# Shaping an antibody against a nucleotidyltransferase domain

A tryptophan on a β-strand was the most distinctive residue of this site, which also included nonpolar helix residues and an acidic loop. The target was a nucleotidyltransferase domain-containing protein from Bacillota, and the binder was an antibody Fv. All structures and binding effects described here were predicted by computation, and none was measured.

Target sequence: MGQYQQKTPEFLIEYVKRISTILQDDFIAAKLYGSFARGEQTDDSDIDIVIFTKKTQDQYISLMKKIVDVTMEYNDKYNVWISPVFQNYELFKQREKIVPYYQNIQKEGIRIG

Starting antibody: VH: DVQLQESGPSLVKPSQTLSLTCSVTGDLVEKRKWSWIRKFPGNRLEYMGYVSYGGSAYYNPSLKSRISITRDTSKNQYYLDLNSVTTEDTATYYCANRQLIYWGQGTLVTVSA VL: DIVLTQSPATLSVTPGNSVSLSCRASQSVQINLHWYQQKSHESPRLLIKFYTSKESGIPSRFSGSGSGTDFTLSINSVETEDFGMYFCQQNYGGQRTFGGGTKLEIK

Predicted structure:
Amino acid sequence: MGQYQQKTPEFLIEYVKRISTILQDDFIAAKLYGSFARGEQTDDSDIDIVIFTKKTQDQYISLMKKIVDVTMEYNDKYNVWISPVFQNYELFKQREKIVPYYQNIQKEGIRIG
Amino acid sequence: DVQLQESGPSLVKPSQTLSLTCSVTGDLVEKRKWSWIRKFPGNRLEYMGYVSYGGSAYYNPSLKSRISITRDTSKNQYYLDLNSVTTEDTATYYCANRQLIYWGQGTLVTVSA
Amino acid sequence: DIVLTQSPATLSVTPGNSVSLSCRASQSVQINLHWYQQKSHESPRLLIKFYTSKESGIPSRFSGSGSGTDFTLSINSVETEDFGMYFCQQNYGGQRTFGGGTKLEIK
């Protein structure tokens, strides 16, 4: 059984710090969105996280395996399903009022790093 | 272990409502998010939607006007209702958890006059 | 919508040989690509999650790799129990879609 605090469980903050260490200066911010941001958490809850970056996702191909390894470490330890998505921040800012997916992140997202 | 079992009619007439039940054992239906998936003739799989542990539901947009996913915590079951069916809704229907790890055995539903 | 295209549609192999199954996404799904096996008269079984992480209990001969839009399931030294359908599935941004499948059959 995973343990969640009301808004931001400590293990998610730790997870984002691990991801930010991998990304170094390319990391800008992270937000929770989706069902977890709406307070619908359970033991098997999906945890949708968007990670805002300076570079495009295809520039991170060499880092993807390391990111999966860290993600699985936390998923296994806390019995959750963290689903990270990497988003170029400038593109997000250009399109956040137009693209429905970005609008949902803006409207309901909870900053966690 | 979590176990899922689909039940319901194997034959439904066009324009009627297809109604299926998923019986859950090994866990409480209110403690997870539960999905319906279908496999058409020709092996195409379609994710239909899920019901959350709080009772709210999320549907594939292609089905949103016709689909309802609900649950009954006293019976430890959740349900699929698909309205106004046509022969194109003929498929094997599966219940599963949200992460698509635990699946029922599937039940074939044929829509035919 | 994100479309997953699996190739080949059918792959015939002699047990003991190795195979690779392809899944290509119409746009990047990053790491959010998963692989399922479905044998005749069985439910789908999760094999690989997040394009490379094996699910518990999955034999070591299975492995996943990829690059955001192009993903590969590899089976080293195919065994007779491996024949069946293989599907990829993505959950990028909350959308869930499946590929059309590859049938792995005995040569």
């Amino acid at each position: 059984m995973g343990q969640y605090q009301q808004k931001t469980p400590e293990f998610l903050i730790e997870y984002v710090k691990r991801i930010s260490t991998i990304l170094q200066d390319d990391f800008i911010a992270a937000k929770l969105y989706g069902s977890f941001a709406r307070g619908e958490q359970t033991d098997d809850s999906d945890i949708d996280i968007v990670i805002f970056t300076k570079k495009t996702q295809d520039q991170y191909i060499s880092l993807m395996k390391k990111i999966v390894d860290v993600t699985m470490e936390y998923n296994d330890k806390y019995n959750v399903w963290i689903s990270p998505v990497f988003q170029n921040y400038e593109l997000f800012k250009q399109r956040e009022k137009i693209v429905p997916y970005y609008q949902n992140i803006q409207k309901e997202g909870i900053r966690i790093g | 272990d979590v176990q899922l079992q689909e039940s319901g009619p194997s034959l439904v007439k066009p324009s009627q409502t297809l109604s299926l039940t998923c019986s859950v054992t090994g866990d409480l239906v209110e403690k997870r998010k539960w999905s319906w998936i279908r496999k058409f003739p020709g092996n195409r799989l379609e994710y239909m939607g899920y019901v959350s542990y709080g009772g709210s539901a999320y549907y594939n947009p292609s089905l949103k006007s016709r689909i309802s996913i609900t649950r009954d915590t006293s019976k430890n079951q959740y349900y699929l209702d698909l309205n106004s069916v046509t022969t194109e809704d003929t498929a094997t229907y599966y219940c599963a958890n949200r992460q698509l790890i635990y699946w029922g055995q599937g039940t074939l539903v044929t829509v035919s006059a | 919508d994100i479309v997953l295209t699996q190739s080949p549609a059918t792959l015939s192999v002699t047990p003991g040989n190795s195979v690779s199954l392809s899944c290509r996404a119409s746009q990047s799904v990053q790491i959010n690509l998963h692989w399922y096996q479905q044998k005749s008269h069985e439910s789908p079984r999760l094999l690989i999650k997040f394009y490379t992480s094996k699910e518990s209990g999955i034999p070591s001969r299975f492995s996943g790799s990829g690059s955001g839009t192009d993903f590969t399931l590899s089976i080293n030294s195919v065994e007779t129990e491996d024949f069946g359908m293989y599907f990829c599935q993505q959950n990028y941004g909350g959308q869930r879609t499946f590929g059309g499948g590859t049938k792995l059959e005995i040569k």

Numbering runs sequentially along each chain, without an antibody numbering scheme. Antibody residues are marked heavy or light, and all others belong to the target. Each mutant was built from and compared with the baseline, the best design up to that point.

## 1. Heavy 56, light 31 and 51

Heavy Ser56Gly + light Ile31Leu + light Tyr51Asn was disfavored by the calculation. In CDR-L2, light Tyr51 had packed against helix residues Met64 and Val68 and hydrogen-bonded to the Lys65 backbone, whereas the small, polar asparagine held no steady contact. Light Leu31 kept Met64 and Val68 but lost Pro84, and heavy 56 made no lasting contact in either form. Poorer coverage of the nonpolar surface was the likely cost.

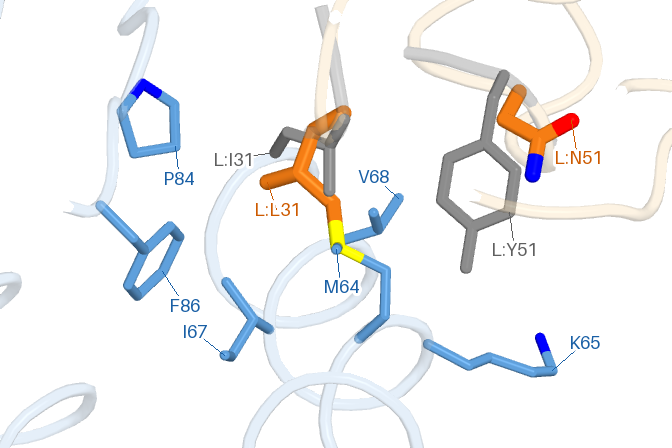
Light Ile31Leu + light Tyr51Asn near Met64, Lys65, Val68 and Pro84, with old side chains gray, new ones orange and target residues blue. Throughout, dashed lines are the polar contacts of just the one model drawn; a bond that most other predictions lack is treated as absent in the text.

## 2. Heavy 31 and light 50

The calculation disfavored heavy Lys31Tyr + light Phe50Met. Light Phe50 had spanned helix residues Val68 and Met72 and strand residues Trp81 and Ser83. Methionine lay against the helix alone, adding Thr71, which suggested that a broad ring bridged the two surfaces better. Heavy 31 only grazed the acidic loop before and after.

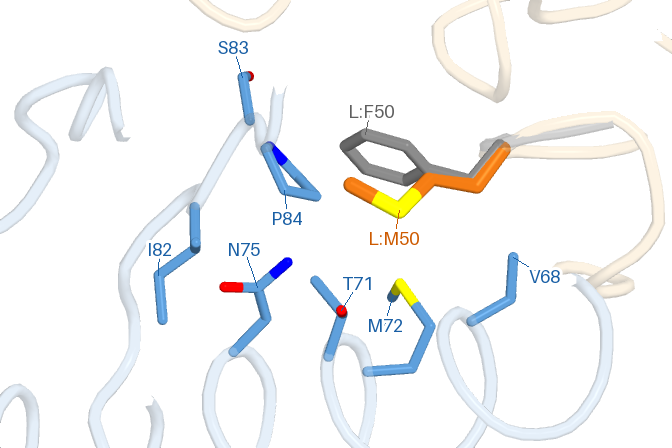
Light Phe50Met near Val68, Thr71, Met72 and Ser83.

## 3. Heavy 56 and light 30

Heavy Ser56Asp + light Gln30Trp was favored and became the baseline. In CDR-L1, tryptophan kept the packing on Gln57 and Phe86 and added Met64, giving up Val85 and a hydrogen bond to the Phe86 backbone. Since heavy 56 still had no steady partner, the large indole against nonpolar side chains was the likelier source of the gain.

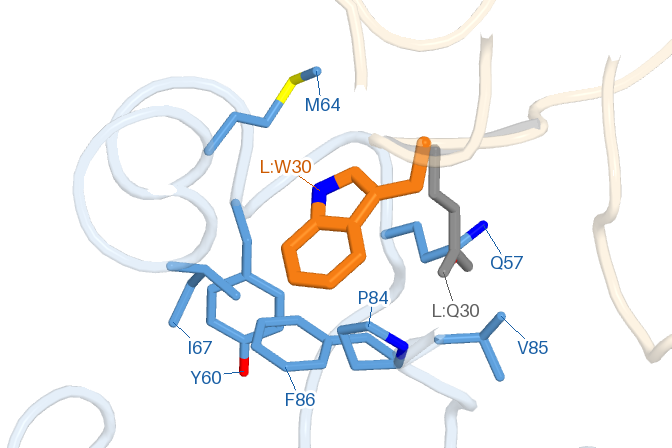
Light Gln30Trp near Gln57, Met64, Val85 and Phe86.

## 4. Heavy 53, light 50 and 51

Heavy Tyr53Ser + light Phe50Thr + light Tyr51Phe was strongly disfavored. Light Thr50 retained Met72 but lost Val68 and Trp81. Light Phe51 still covered Met64 and Val68 but had no hydroxyl for the Lys65 backbone. In CDR-H2, heavy Ser53 gave up most of the tyrosine's packing on Glu40, Gln41 and Thr42. With three losses together, none could be blamed alone.

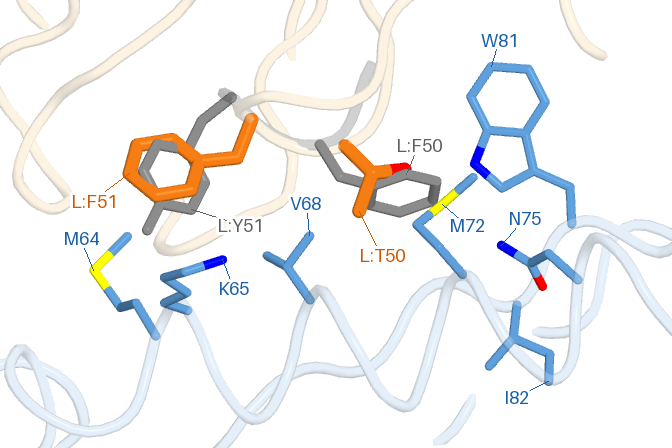
Light Phe50Thr + light Tyr51Phe near Met64, Lys65, Val68, Met72 and Trp81.

## 5. Heavy 32 and 53, light 31

The calculation favored heavy Arg32Lys + heavy Tyr53Ser + light Ile31Val, and all three were carried forward. In CDR-H1, heavy Lys32 still packed on Asp44, but the salt bridge moved from Asp44 to Asp43. The smaller light Val31 preserved contact with Met64, Val68 and Pro84, and light Tyr92 gained a hydrogen bond to Gln57.

These contacts did not clearly explain the gain. However, heavy Ser53 again only skimmed its loop, so the loss of that tyrosine now looked less likely to explain mutant 4.

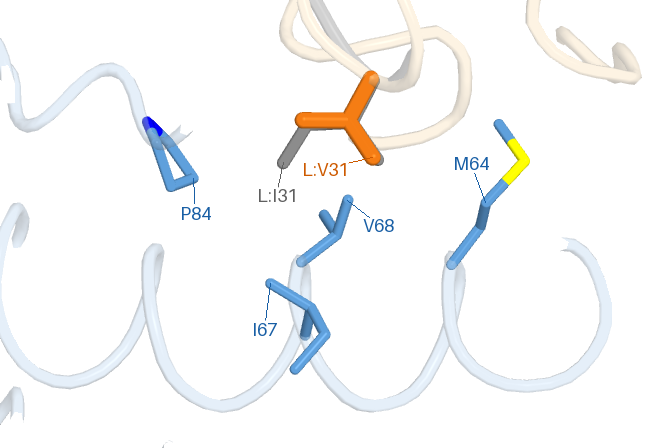
Light Ile31Val near Met64, Val68 and Pro84.

## 6. Heavy 33 and light 32

Heavy Lys33Thr + light Asn32Tyr was disfavored. Heavy Lys33 had formed a salt bridge with Asp46 and hydrogen bonds to Ser35 and the Glu40 backbone. Short, neutral threonine offered only a backbone hydrogen bond to Asp44. Light Tyr32 kept the bond to the Pro84 backbone and added packing on Ser83 and Pro84, so the lost lysine contacts seemed the more probable cause.

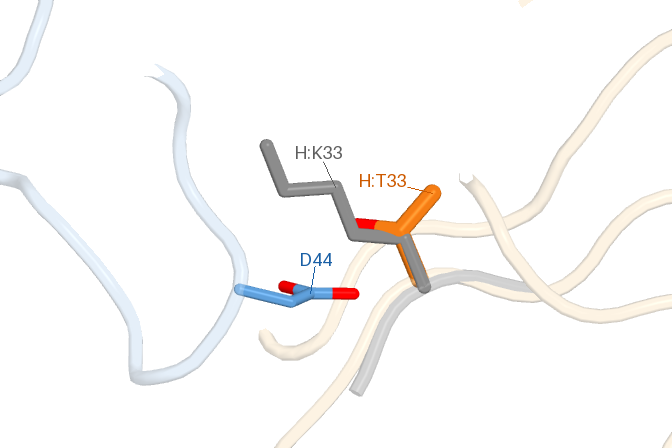
Heavy Lys33Thr near Asp44, with the old binder laid onto the new pose.

## 7. Heavy 31, light 52 and 93

The calculation was indifferent to heavy Lys31Thr + light Thr52Gln + light Gly93Gln, and the baseline stood. Light Gln52 kept Lys65 and added Val68 and a hydrogen bond to Asp69. Light Gln93 reached Tyr101, while heavy 31 remained marginal. The cost of ordering two flexible polar side chains may have offset the new contacts.

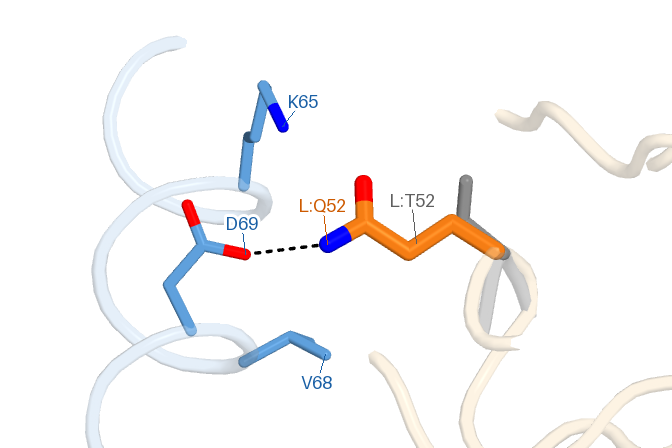
Light Thr52Gln near Lys65, Val68 and Asp69.

## 8. Heavy 50 and 52, light 50

Heavy Tyr50His + heavy Ser52Thr + light Phe50Leu was disfavored by the calculation. Like methionine earlier, light Leu50 settled on Val68, Thr71 and Met72 and left the strand, here Trp81 and Ile82. Nonpolar character alone apparently could not replace the ring. Heavy His50 also lost the hydrogen bonds to Arg38 and Glu40, and heavy Thr52 drew back from Glu40.

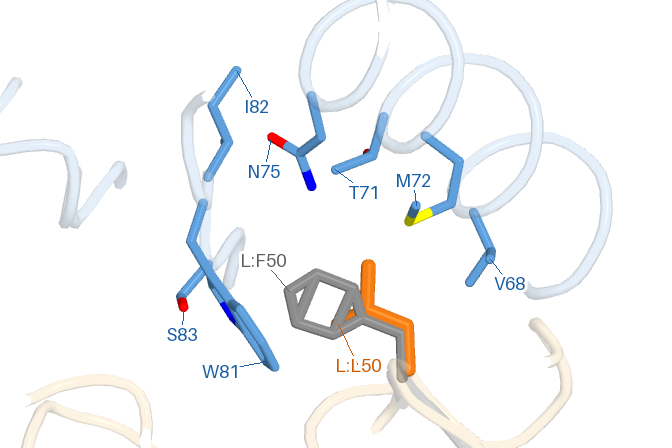
Light Phe50Leu near Val68, Thr71, Met72, Trp81 and Ile82.

## 9. Light 32 and 51

Light Asn32Leu + light Tyr51Phe was neither favored nor disfavored, and was not kept. Light Leu32 exchanged the hydrogen bond to the Pro84 backbone for packing on Ser83. Light Phe51 lost the Lys65 bond but kept Met64 and Val68. Unless the effects cancelled, the ring at light 51 mattered more than its hydroxyl, pointing toward light Phe50Thr as the main problem in mutant 4.

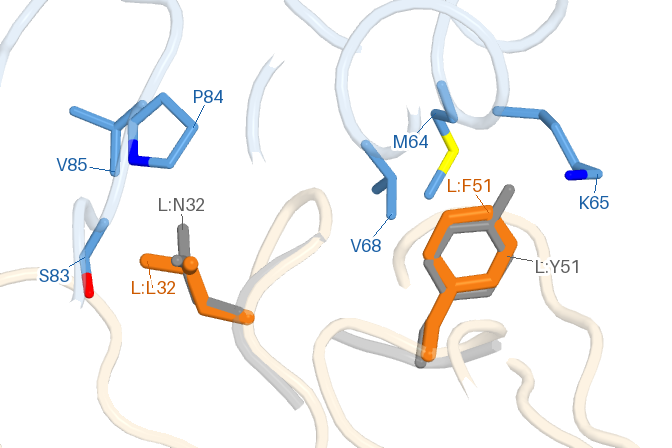
Light Tyr51Phe + light Asn32Leu near Met64, Lys65, Val68, Ser83 and Pro84.

## 10. Heavy 98, light 32 and 93

Heavy Arg98Tyr + light Asn32Leu + light Gly93Ala was favored, giving a new baseline. Light Leu32 again replaced the Pro84 bond with packing, now on both Ser83 and Val85. In CDR-L3, light Ala93 rested against Tyr101, which glycine had only brushed. In CDR-H3, heavy Tyr98 kept the packing on Asp46 without the salt bridge, perhaps affordably because heavy Lys33 also paired with that aspartate. Added nonpolar contact plausibly helped, although no substitution was isolated.

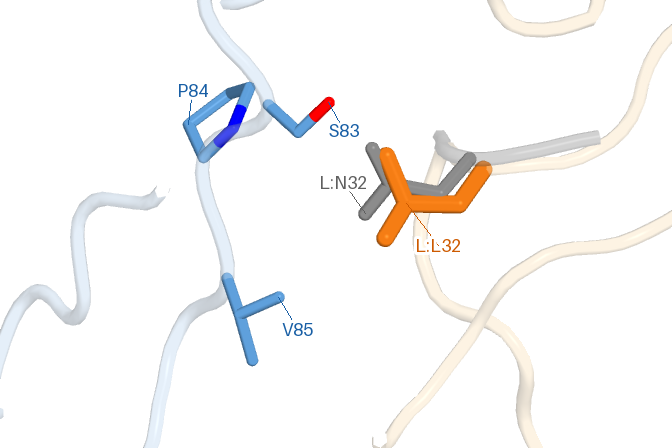
Light Asn32Leu near Ser83, Pro84 and Val85.

## 11. Light 30 and 51

The calculation strongly disfavored light Trp30His + light Tyr51Arg. Light Trp30 had by now covered Gln57, Tyr60, Met64, Val85 and Phe86. Histidine managed only Val85 and a hydrogen bond to the Phe86 backbone. Light Arg51 kept Met64 but lost Val68 and the Lys65 bond. Both replacements were more polar, which probably suited this largely nonpolar patch poorly.

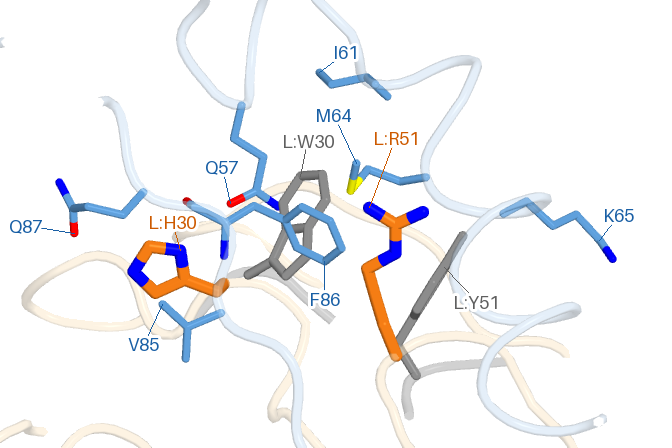
Light Trp30His + light Tyr51Arg near Gln57, Met64, Lys65, Val85 and Phe86.

## 12. Heavy 99 and light 30

Heavy Gln99Arg + light Trp30Ile was heavily disfavored. Light Ile30 held Gln57, Met64 and Phe86 but lost Tyr60 and Val85, apparently lacking the indole's breadth. Heavy Arg99 stayed on Trp81 and added hydrogen bonds to the Asp43 and Asp44 backbone, while heavy Lys33 lost its salt bridge to Asp44.

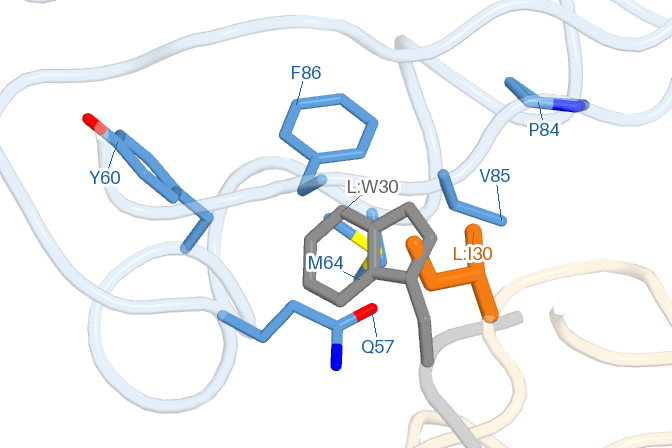
Light Trp30Ile near Gln57, Tyr60, Met64, Val85 and Phe86.

## 13. Heavy 33, light 32 and 50

Heavy Lys33Arg + light Leu32Val + light Phe50Ser was strongly disfavored. The complex could not be modelled reliably, so the new contacts were unknown. The substitutions disturbed the lysine serving Ser35, Asp44 and Asp46, the leucine on Ser83 and Val85, and the ring between helix and strand. Losing that ring fitted earlier results, but any of the three could have contributed.

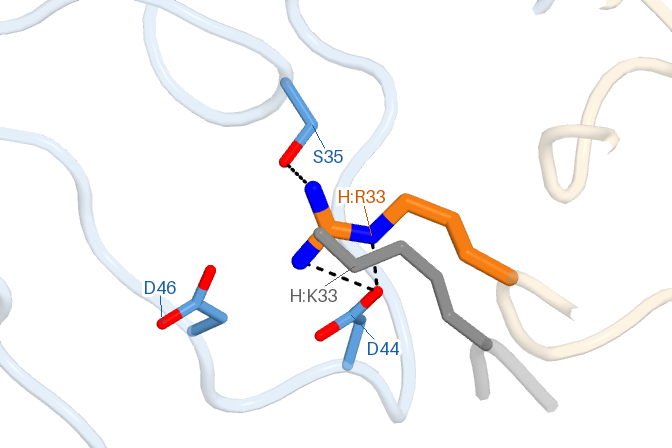
Heavy Lys33Arg near Ser35, Asp44 and Asp46.

## 14. Heavy 98 and 99

The calculation had no clear preference for heavy Tyr98His + heavy Gln99Arg over the baseline, which was retained. Heavy His98 packed on Asp44 in place of Asp46. Heavy Arg99 made the same contacts as in mutant 12, and heavy Lys33 again lost its Asp44 salt bridge. That earlier drop therefore probably came from light Trp30Ile, unless the histidine compensated here.

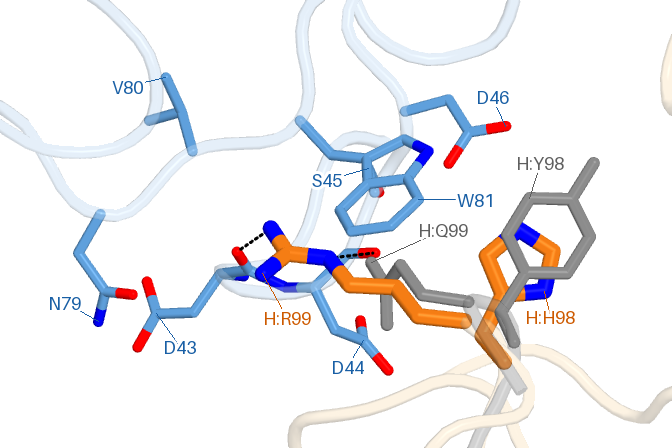
Heavy Gln99Arg + heavy Tyr98His near Asp43, Asp44, Asp46 and Trp81.

## 15. Heavy 54 and light 49

Heavy Gly54Asp + light Lys49Ser came out about even in the calculation and was not adopted. Heavy Asp54 packed on Glu40, which glycine had scarcely reached, but brought like charges together, so the effects may have cancelled. In the framework, light Ser49 kept Trp81 and lost Met72, with little apparent cost.

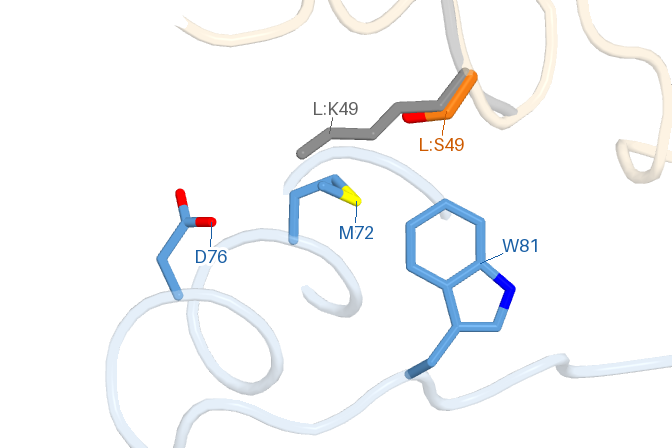
Light Lys49Ser near Met72 and Trp81.

## What the target wanted from a binder

Mutant 10 was the best design overall, strongly favored over the start and with a confidently predicted interface. It carried heavy Arg32Lys + Tyr53Ser + Ser56Asp + Arg98Tyr and light Gln30Trp + Ile31Val + Asn32Leu + Gly93Ala.

Final antibody: VH: DVQLQESGPSLVKPSQTLSLTCSVTGDLVEKKKWSWIRKFPGNRLEYMGYVSSGGDAYYNPSLKSRISITRDTSKNQYYLDLNSVTTEDTATYYCANYQLIYWGQGTLVTVSA VL: DIVLTQSPATLSVTPGNSVSLSCRASQSVWVLLHWYQQKSHESPRLLIKFYTSKESGIPSRFSGSGSGTDFTLSINSVETEDFGMYFCQQNYAGQRTFGGGTKLEIK

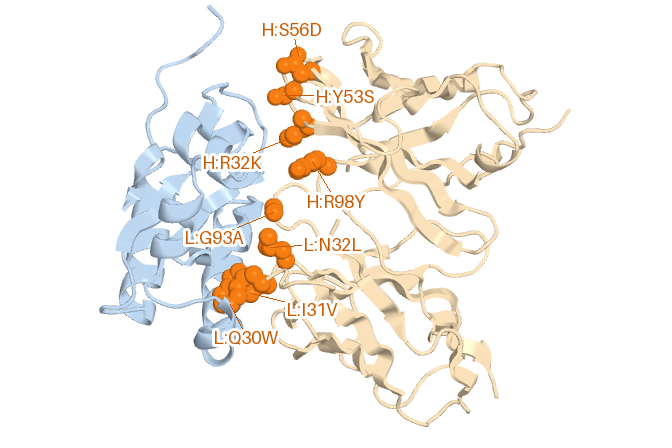
The whole final complex, with the target pale blue, the binder pale orange and side chains that differ from the start as orange spheres.

The predictions favored three aromatic side chains on the light chain: Trp30 over the target's Tyr60, Met64 and Phe86, Phe50 between the helix and Trp81, and a ring at light 51 against Met64 and Val68. Smaller nonpolar residues, light Val31, Leu32 and Ala93, filled in around them. On the heavy chain, the favored designs kept Lys33 by Asp46 and a positive charge at heavy 32 beside the acidic loop, while Gln99 and Ile101 packed on Trp81.

Because substitutions always came in groups, these assignments remained inferences. The predictions argued against shrinking light Trp30, removing the rings at light 50 or 51, and replacing heavy Lys33. Extra hydrogen bonds did not by themselves promise better predicted binding.